Designing a minibinder for a thiamine-binding protein domain-containing protein

The target, from Thermococci, may be one domain of the full protein and has this sequence: MGVIIEFVIVPLGELSLSKYIAHVVKLLEGKRVKYQLTPMGTIIEVPTLREGLKIVEEAHEAMFALGAKRVSTTIRIDDRRDKDRKMEDKVKSVFEKVRGDKD

The starting minibinder has 67 residues: SFEERVERFQAREDRARFERLEERLESAGPEYREKARHFRREFEALPPEFRSFFVAMFAEQVDALLN

Computed backbone of the complex, before any changes:
């Protein structure tokens, strides 16, 4: 299993956002990691925290290289080391019981 | 299909979020109307799958512009 990192990287004060978006997407494609773009931020799944934070750092630094003068980055990390696949299966079973009452 | 319905729902949500932010920016004063038009052109030009990313950045940009 891997580490889940959610992040938002913003080149503050920049009016043209498309070039920044295109670069980050290309960077993620080149890293061959699972990622998803959401309205609350970008989610990546990486083997280790160090690898994930390096990707975020690269994307953050890329904003400056593309012309930004101020970058705001928010990061949320979900690093699950307390359970393995067996616990995930058990959690699904508990969630199915709880969610079955949602009707 | 289920995936098509989810994609269509997300595209509607992205547009709704964009338009709320756009209105907030436009309402802040006439000097922001051209900037709002610029951001709309960028939003519309993006493939739908990148619009969520745009909206997340735009929310922070609007806050920074109006701060």
């Amino acid at each position: 299993m891997g580490v889940i990192i959610e992040f938002v990287i913003v080149p503050l004060g920049e009016l043209s956002l498309s070039k920044y978006i295109a670069h980050v997407v290309k960077l993620l494609e080149g890293k061959r990691v699972k990622y998803q773009l959401t309205p609350m931020g970008t989610i990546i799944e990486v083997p280790t925290l160090r690898e994930g934070l390096k990707i975020v750092e690269e994307a953050h630094e890329a904003m400056f290289a593309l012309g930004a003068k101020r970058v705001s980055t928010t990061i949320r990390i979900d690093d699950r080391r307390d359970k393995d696949r067996k616990m995930e299966d058990k959690v699904k079973s508990v969630f199915e019981k709880v969610r079955g009452d949602k009707d | 299909s289920f995936e098509e319905r989810v994609e269509r729902f997300q595209a509607r949500e992205d547009r709704a979020r964009f338009e709320r932010l756009e209105e907030r920016l436009e309402s802040a004063g006439p000097e922001y109307r051209e900037k709002a038009r610029h951001f709309r052109r960028e939003f519309e030009a993006l493939p739908p799958e990148f619009r969520s990313f745009f909206v997340a950045m735009f929310a922070e940009q609007v806050d920074a512009l109006l701060n």

The site on the target combines helix residues (L17, S18, I21, V25), strand residues (including V8, V10, P11 and L37) and loops (L12 to S16, T38, P39, G41 and R70). All structures and binding effects here are computed, and experiments would be needed to confirm them. Each round makes one change to the working design, the best so far, and is judged against it.

1. What comes of changing E to R at position 42, in the binder's second helix, when the starting design has no reliable placement on the target? Predicted affinity falls, and the change is dropped. The variant cannot be placed reliably either, so no contacts explain the cost of reversing the charge.

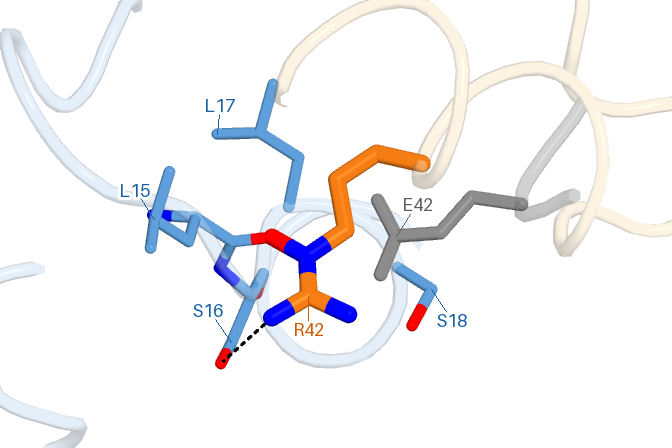
E to R at position 42, with the old side chain in gray, the new one in orange and target residues L15, S16, L17 and S18 in blue. The close-ups each come from a single predicted structure, whose polar contacts are dashed; the text follows the consensus of the predictions, so the two can differ.

2. Binder residue L46 lies in a loop and has no established contacts. How does L to F at position 46 fare? The variant is a poorer predicted binder, so L46 stays. Its position on the target remains uncertain, leaving the effect of the aromatic ring unexplained.

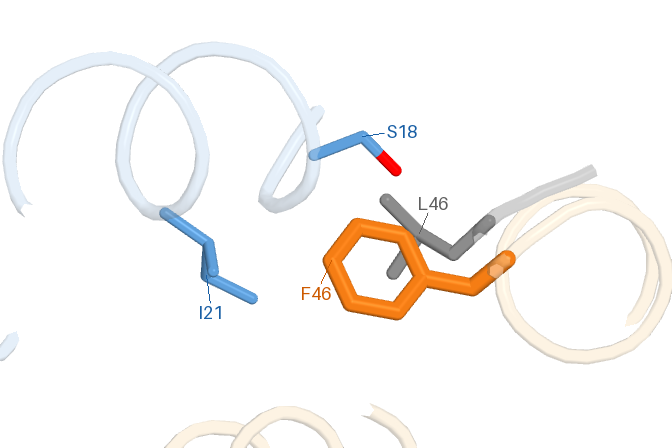
L to F at position 46, shown with target residues S18 and I21.

3. What does A to T at position 56 do, at a spot in the third helix whose partners are also unknown? It is predicted to weaken binding and is discarded. There is still no dependable model of the complex, though a side chain larger than alanine may be hard to accommodate here.

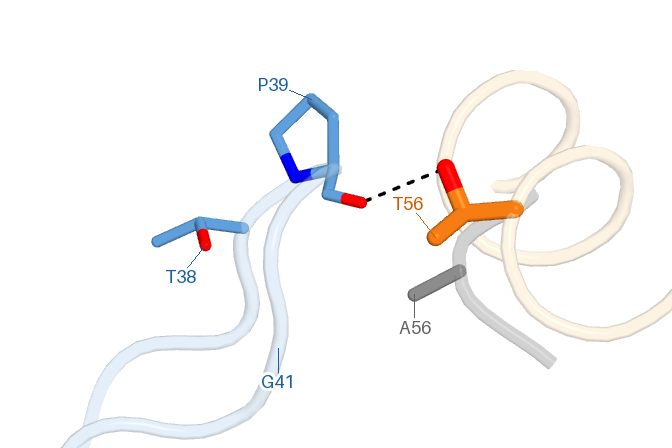
A to T at position 56, shown with target residues T38, P39 and G41.

4. With the contacts of binder E42 still undefined, what follows from E to N at position 42, which gives a shorter, neutral side chain? The variant comes out behind in the prediction, and E42 remains. No clear binding mode emerges. Both R and N remove a negative charge, which may be what matters.

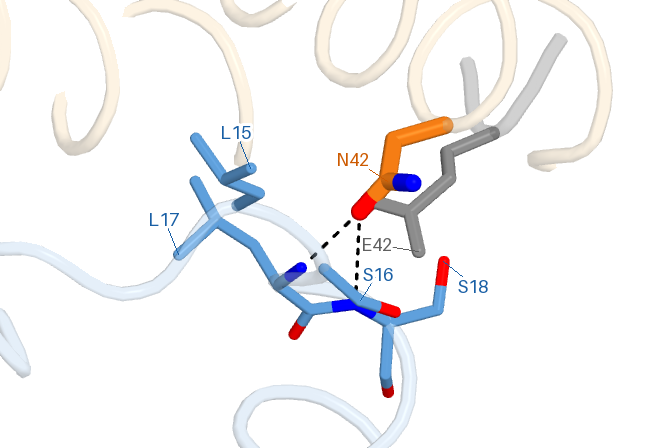
E to N at position 42, shown with target residues L15 to S18.

5. Binder A64, near the end of the third helix, has no known partner. What is the effect of A to Y at position 64? Predicted affinity rises, and the variant becomes the working design. The binder now takes a defined position, with Y64 against target L12, G13 and R70. The broad ring probably supplies an anchoring surface that alanine lacks.

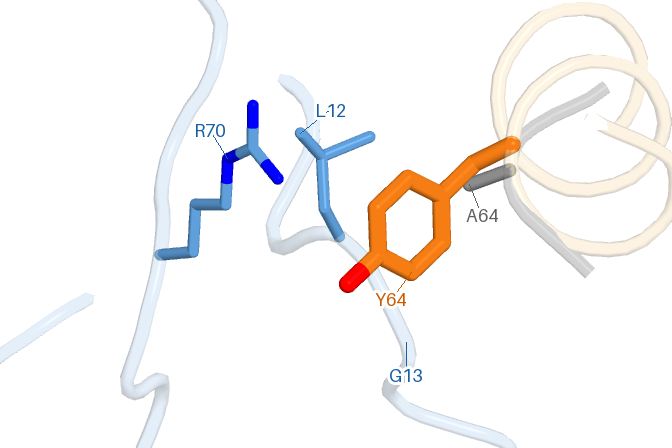
A to Y at position 64, shown with target residues L12, G13 and R70.

6. In the third helix, binder E60 rests against target V10. How does E to V at position 60 turn out? It is predicted to strengthen binding and is carried forward. V60 also touches V10, and a nonpolar side chain likely suits that neighbor better than a charge does. Elsewhere, binder E42 gains a hydrogen bond to the target's S18 backbone, binder V55 meets target P39, and binder Q61 trades contact with target L17 for G13.

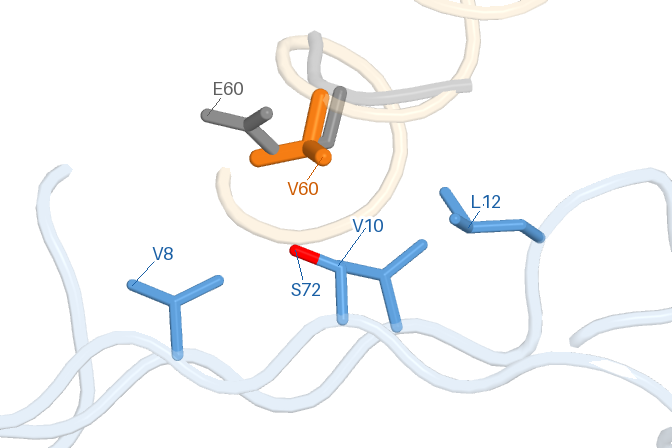
E to V at position 60, shown with target residues V8, V10, L12 and S72.

7. What happens with F to E at position 2, in the first helix, where the phenylalanine makes no consistent contact with the target? Predicted affinity is essentially unchanged, and the working design keeps F2. The glutamate finds no lasting partner either, which suggests that this position lies outside the interface.

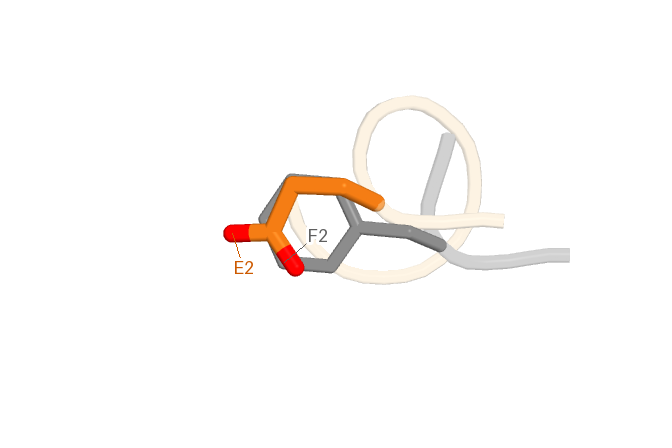
F to E at position 2, with no target residue near enough to be drawn.

8. Binder F39, in the second helix, lies against target L15 and L17. What does F to Y at position 39 bring? The result is a better predicted binder, and Y39 is kept. The ring retains those contacts and adds a hydrogen bond to the backbone of target E14. That bond plausibly outweighs the loss of one between binder H38 and target S16.

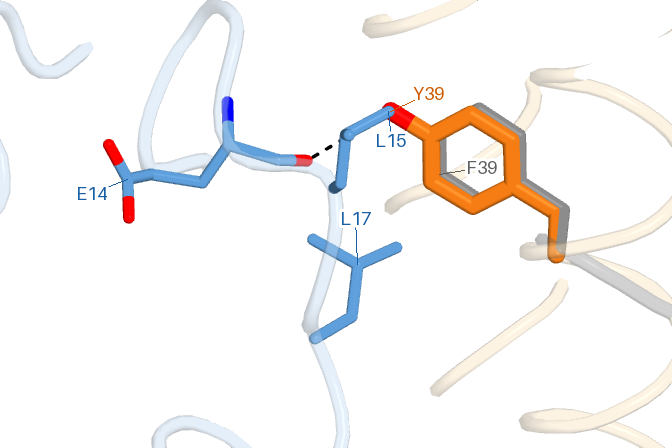
F to Y at position 39, shown with target residues E14, L15 and L17.

9. From the third helix, binder F53 touches target I21, V24 and L37. How does the design respond to F to W at position 53? Predicted affinity decreases, so the change is set aside. Tryptophan keeps those partners, reaches target V25 and T42, and hydrogen bonds to T42, while binder V55 loses target P39. The larger ring may crowd this hydrophobic patch, so added contacts need not mean a better fit.

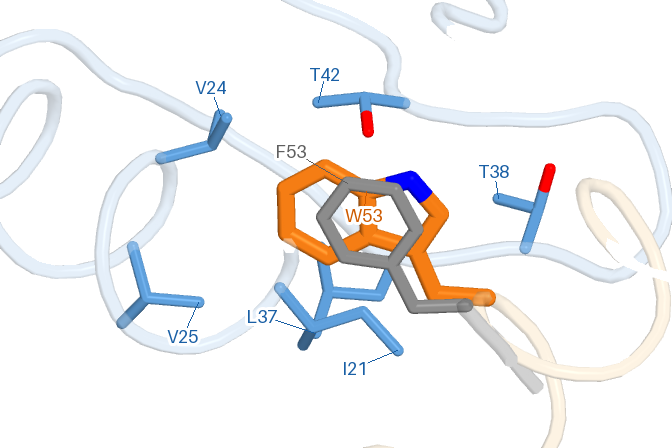
F to W at position 53, shown with target residues I21, V24, V25, L37, T38 and T42.

10. Binder E42 now sits against target S16 and hydrogen bonds to S18 and the L17 backbone. What results from E to Q at position 42? This change is predicted to weaken binding and is not kept. Glutamine preserves those interactions and even adds bonds to the target backbone at L15 and S18. Charge is the likely explanation: L17 and S18 begin a helix, where exposed backbone NH groups favor a negative partner, and R, N and Q all lack that charge.

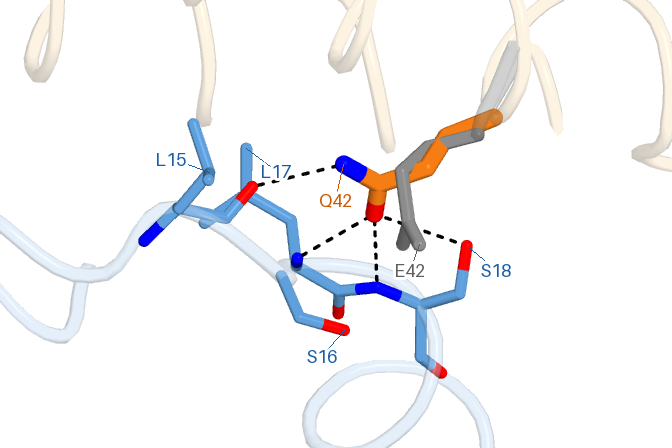
E to Q at position 42, shown with target residues L15 to S18.

11. What about S to W at position 52, where the serine, in the third helix, contacts target T38 and P39? Predicted affinity falls sharply, and S52 stays. The binder can no longer be placed with confidence. Serine probably occupies a tight space against this target loop, with no room for an indole ring.

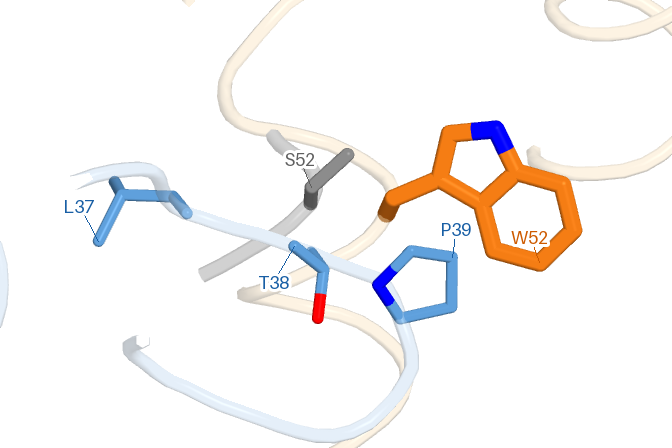
S to W at position 52, shown with target residues L37, T38 and P39.

12. Binder F53 still meets target I21, V24 and L37. Where does F to H at position 53 lead? It gives a poorer predicted binder and is dropped. Histidine keeps I21 and L37, loses V24, touches target G41 and T42, and hydrogen bonds to the T38 backbone. Binder L46 gains target S18, but binder R17, S52 and V55 lose contacts with target T38 or P39. A polar ring in hydrophobic surroundings may cost more than its hydrogen bond returns.

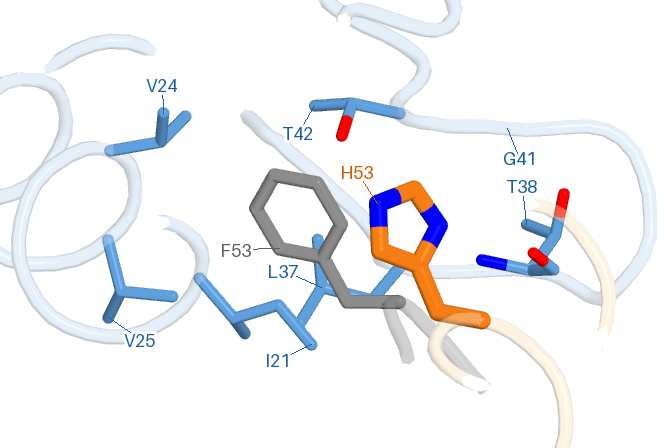
F to H at position 53, shown with target residues including I21, V24, L37, T38, G41 and T42.

13. Starting from the same contacts with target I21, V24 and L37, how does F to L at position 53 compare? It comes out ahead in the prediction and joins the working design. Leucine lies against target I21, L37 and G41. Binder L46 gains target S18, while binder V55 and A56 ease away from target P39 and binder M57 from target P11. Being nonpolar and more compact than F or W, leucine may fit the patch more comfortably.

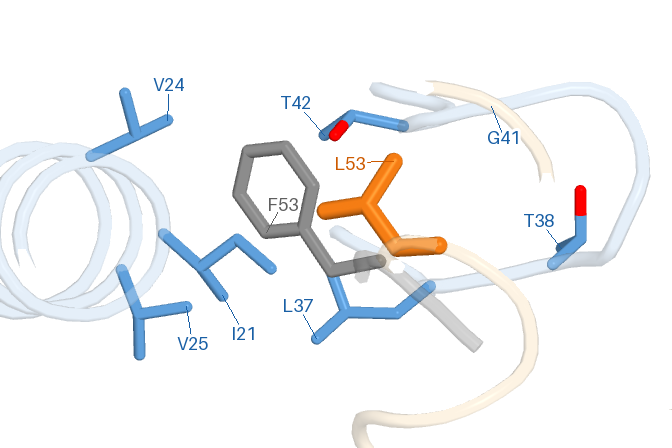
F to L at position 53, shown with target residues including I21, V24, L37 and G41.

14. Binder Y39 touches target L15 and L17 and bonds to the E14 backbone. What is the result of Y to H at position 39? Predicted affinity decreases, so Y39 is retained. Histidine keeps L17 but bonds to the L15 backbone instead. Binder Q61 loses its contact with target L12 and its bond to the G13 backbone, and other contacts shift. The shorter ring probably cannot cover L15 and reach E14 as tyrosine does.

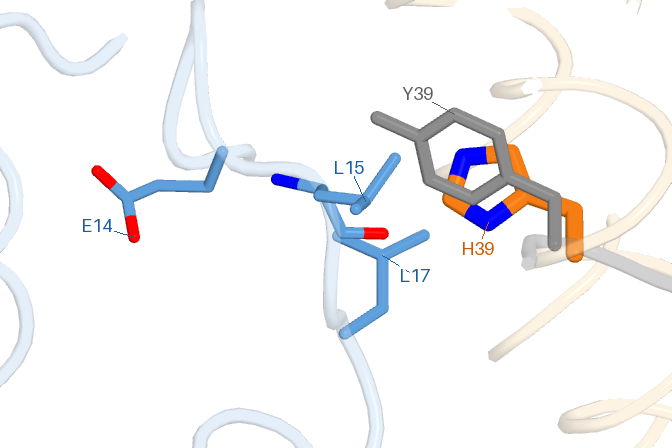
Y to H at position 39, shown with target residues E14, L15 and L17.

15. With binder Y64 resting on target L12, G13 and R70, what does Y to N at position 64 do? The variant comes out behind in the prediction, and Y64 stays. Asparagine touches L12 and hydrogen bonds to R70, but both it and binder Q61 lose their packing against G13. The ring's broad surface seems to be worth more here than the new polar interaction.

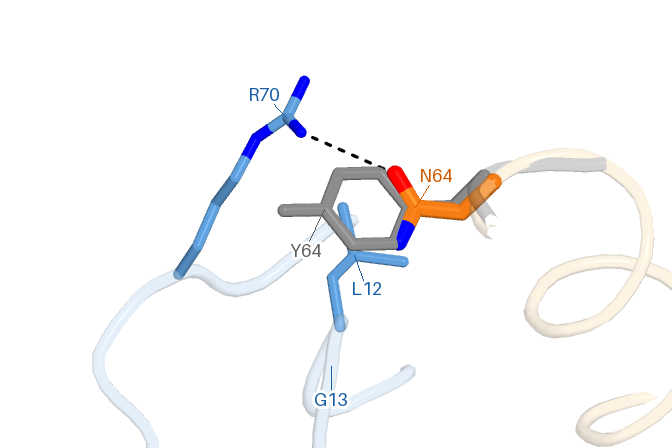
Y to N at position 64, shown with target residues L12, G13 and R70.

16. Binder A56 only grazes target V8, P39 and G41. How does A to F at position 56 play out? It is predicted to weaken binding greatly and is rejected. The ring reaches target V8 and M40, but binder S52, L53 and Q61 lose target T38, L37 and V10, respectively. The added bulk likely wedges the third helix away, in keeping with the earlier result for threonine.

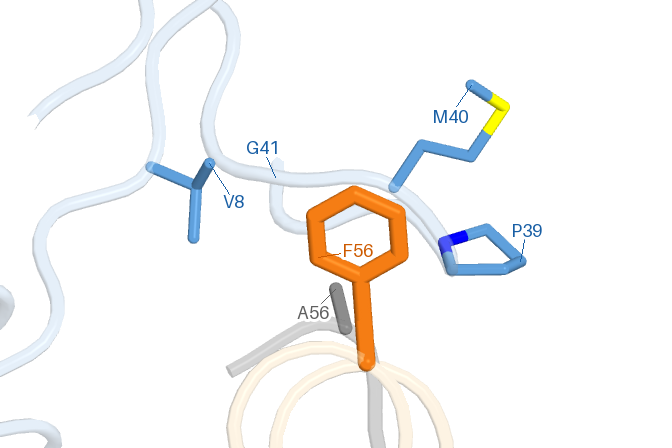
A to F at position 56, shown with target residues V8, P39, M40 and G41.

The best design overall carries A to Y at position 64, E to V at position 60, F to Y at position 39 and F to L at position 53. It is a far better predicted binder than the start, with a confidently modelled interface.

Its sequence is: SFEERVERFQAREDRARFERLEERLESAGPEYREKARHYRREFEALPPEFRSLFVAMFAVQVDYLLN

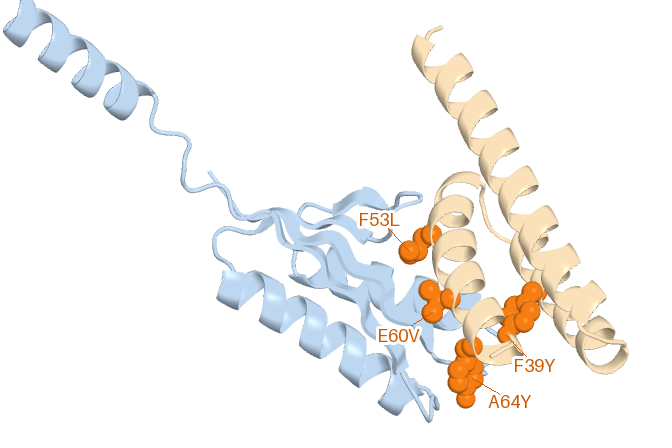
The whole final complex, with the target in pale blue, the binder in pale orange and the side chains that differ from the start as orange spheres.

The predictions favor a binder whose third helix lays nonpolar side chains across the target. Binder F50, L53, F54 and M57 gather around target I21, binder V60 meets target V10, and binder Y64 covers target L12, G13 and R70. Among the residues tried, they prefer a compact hydrophobic one at 53, a nonpolar one at 60 and a large aromatic one at 64.

Hydrogen bonds to the target's stretch from P11 to S18 complete the modelled interface. Tyrosine at 39 reaches the E14 backbone while covering L15 and L17, and negatively charged glutamate at 42 engages S16, L17 and S18. Binder Q61 bonds to the target backbone at P11, G13 and E14, although its importance, like that of F50, F54 and M57, is inferred from contacts alone.

The predictions argue most strongly against bulky rings at binder positions 52 and 56, where small residues face the target loop around P39. They also disfavor removing the negative charge at 42, placing tryptophan or histidine at 53, and replacing the tyrosines at 39 or 64 with shorter polar residues, even when the replacement offers a new hydrogen bond.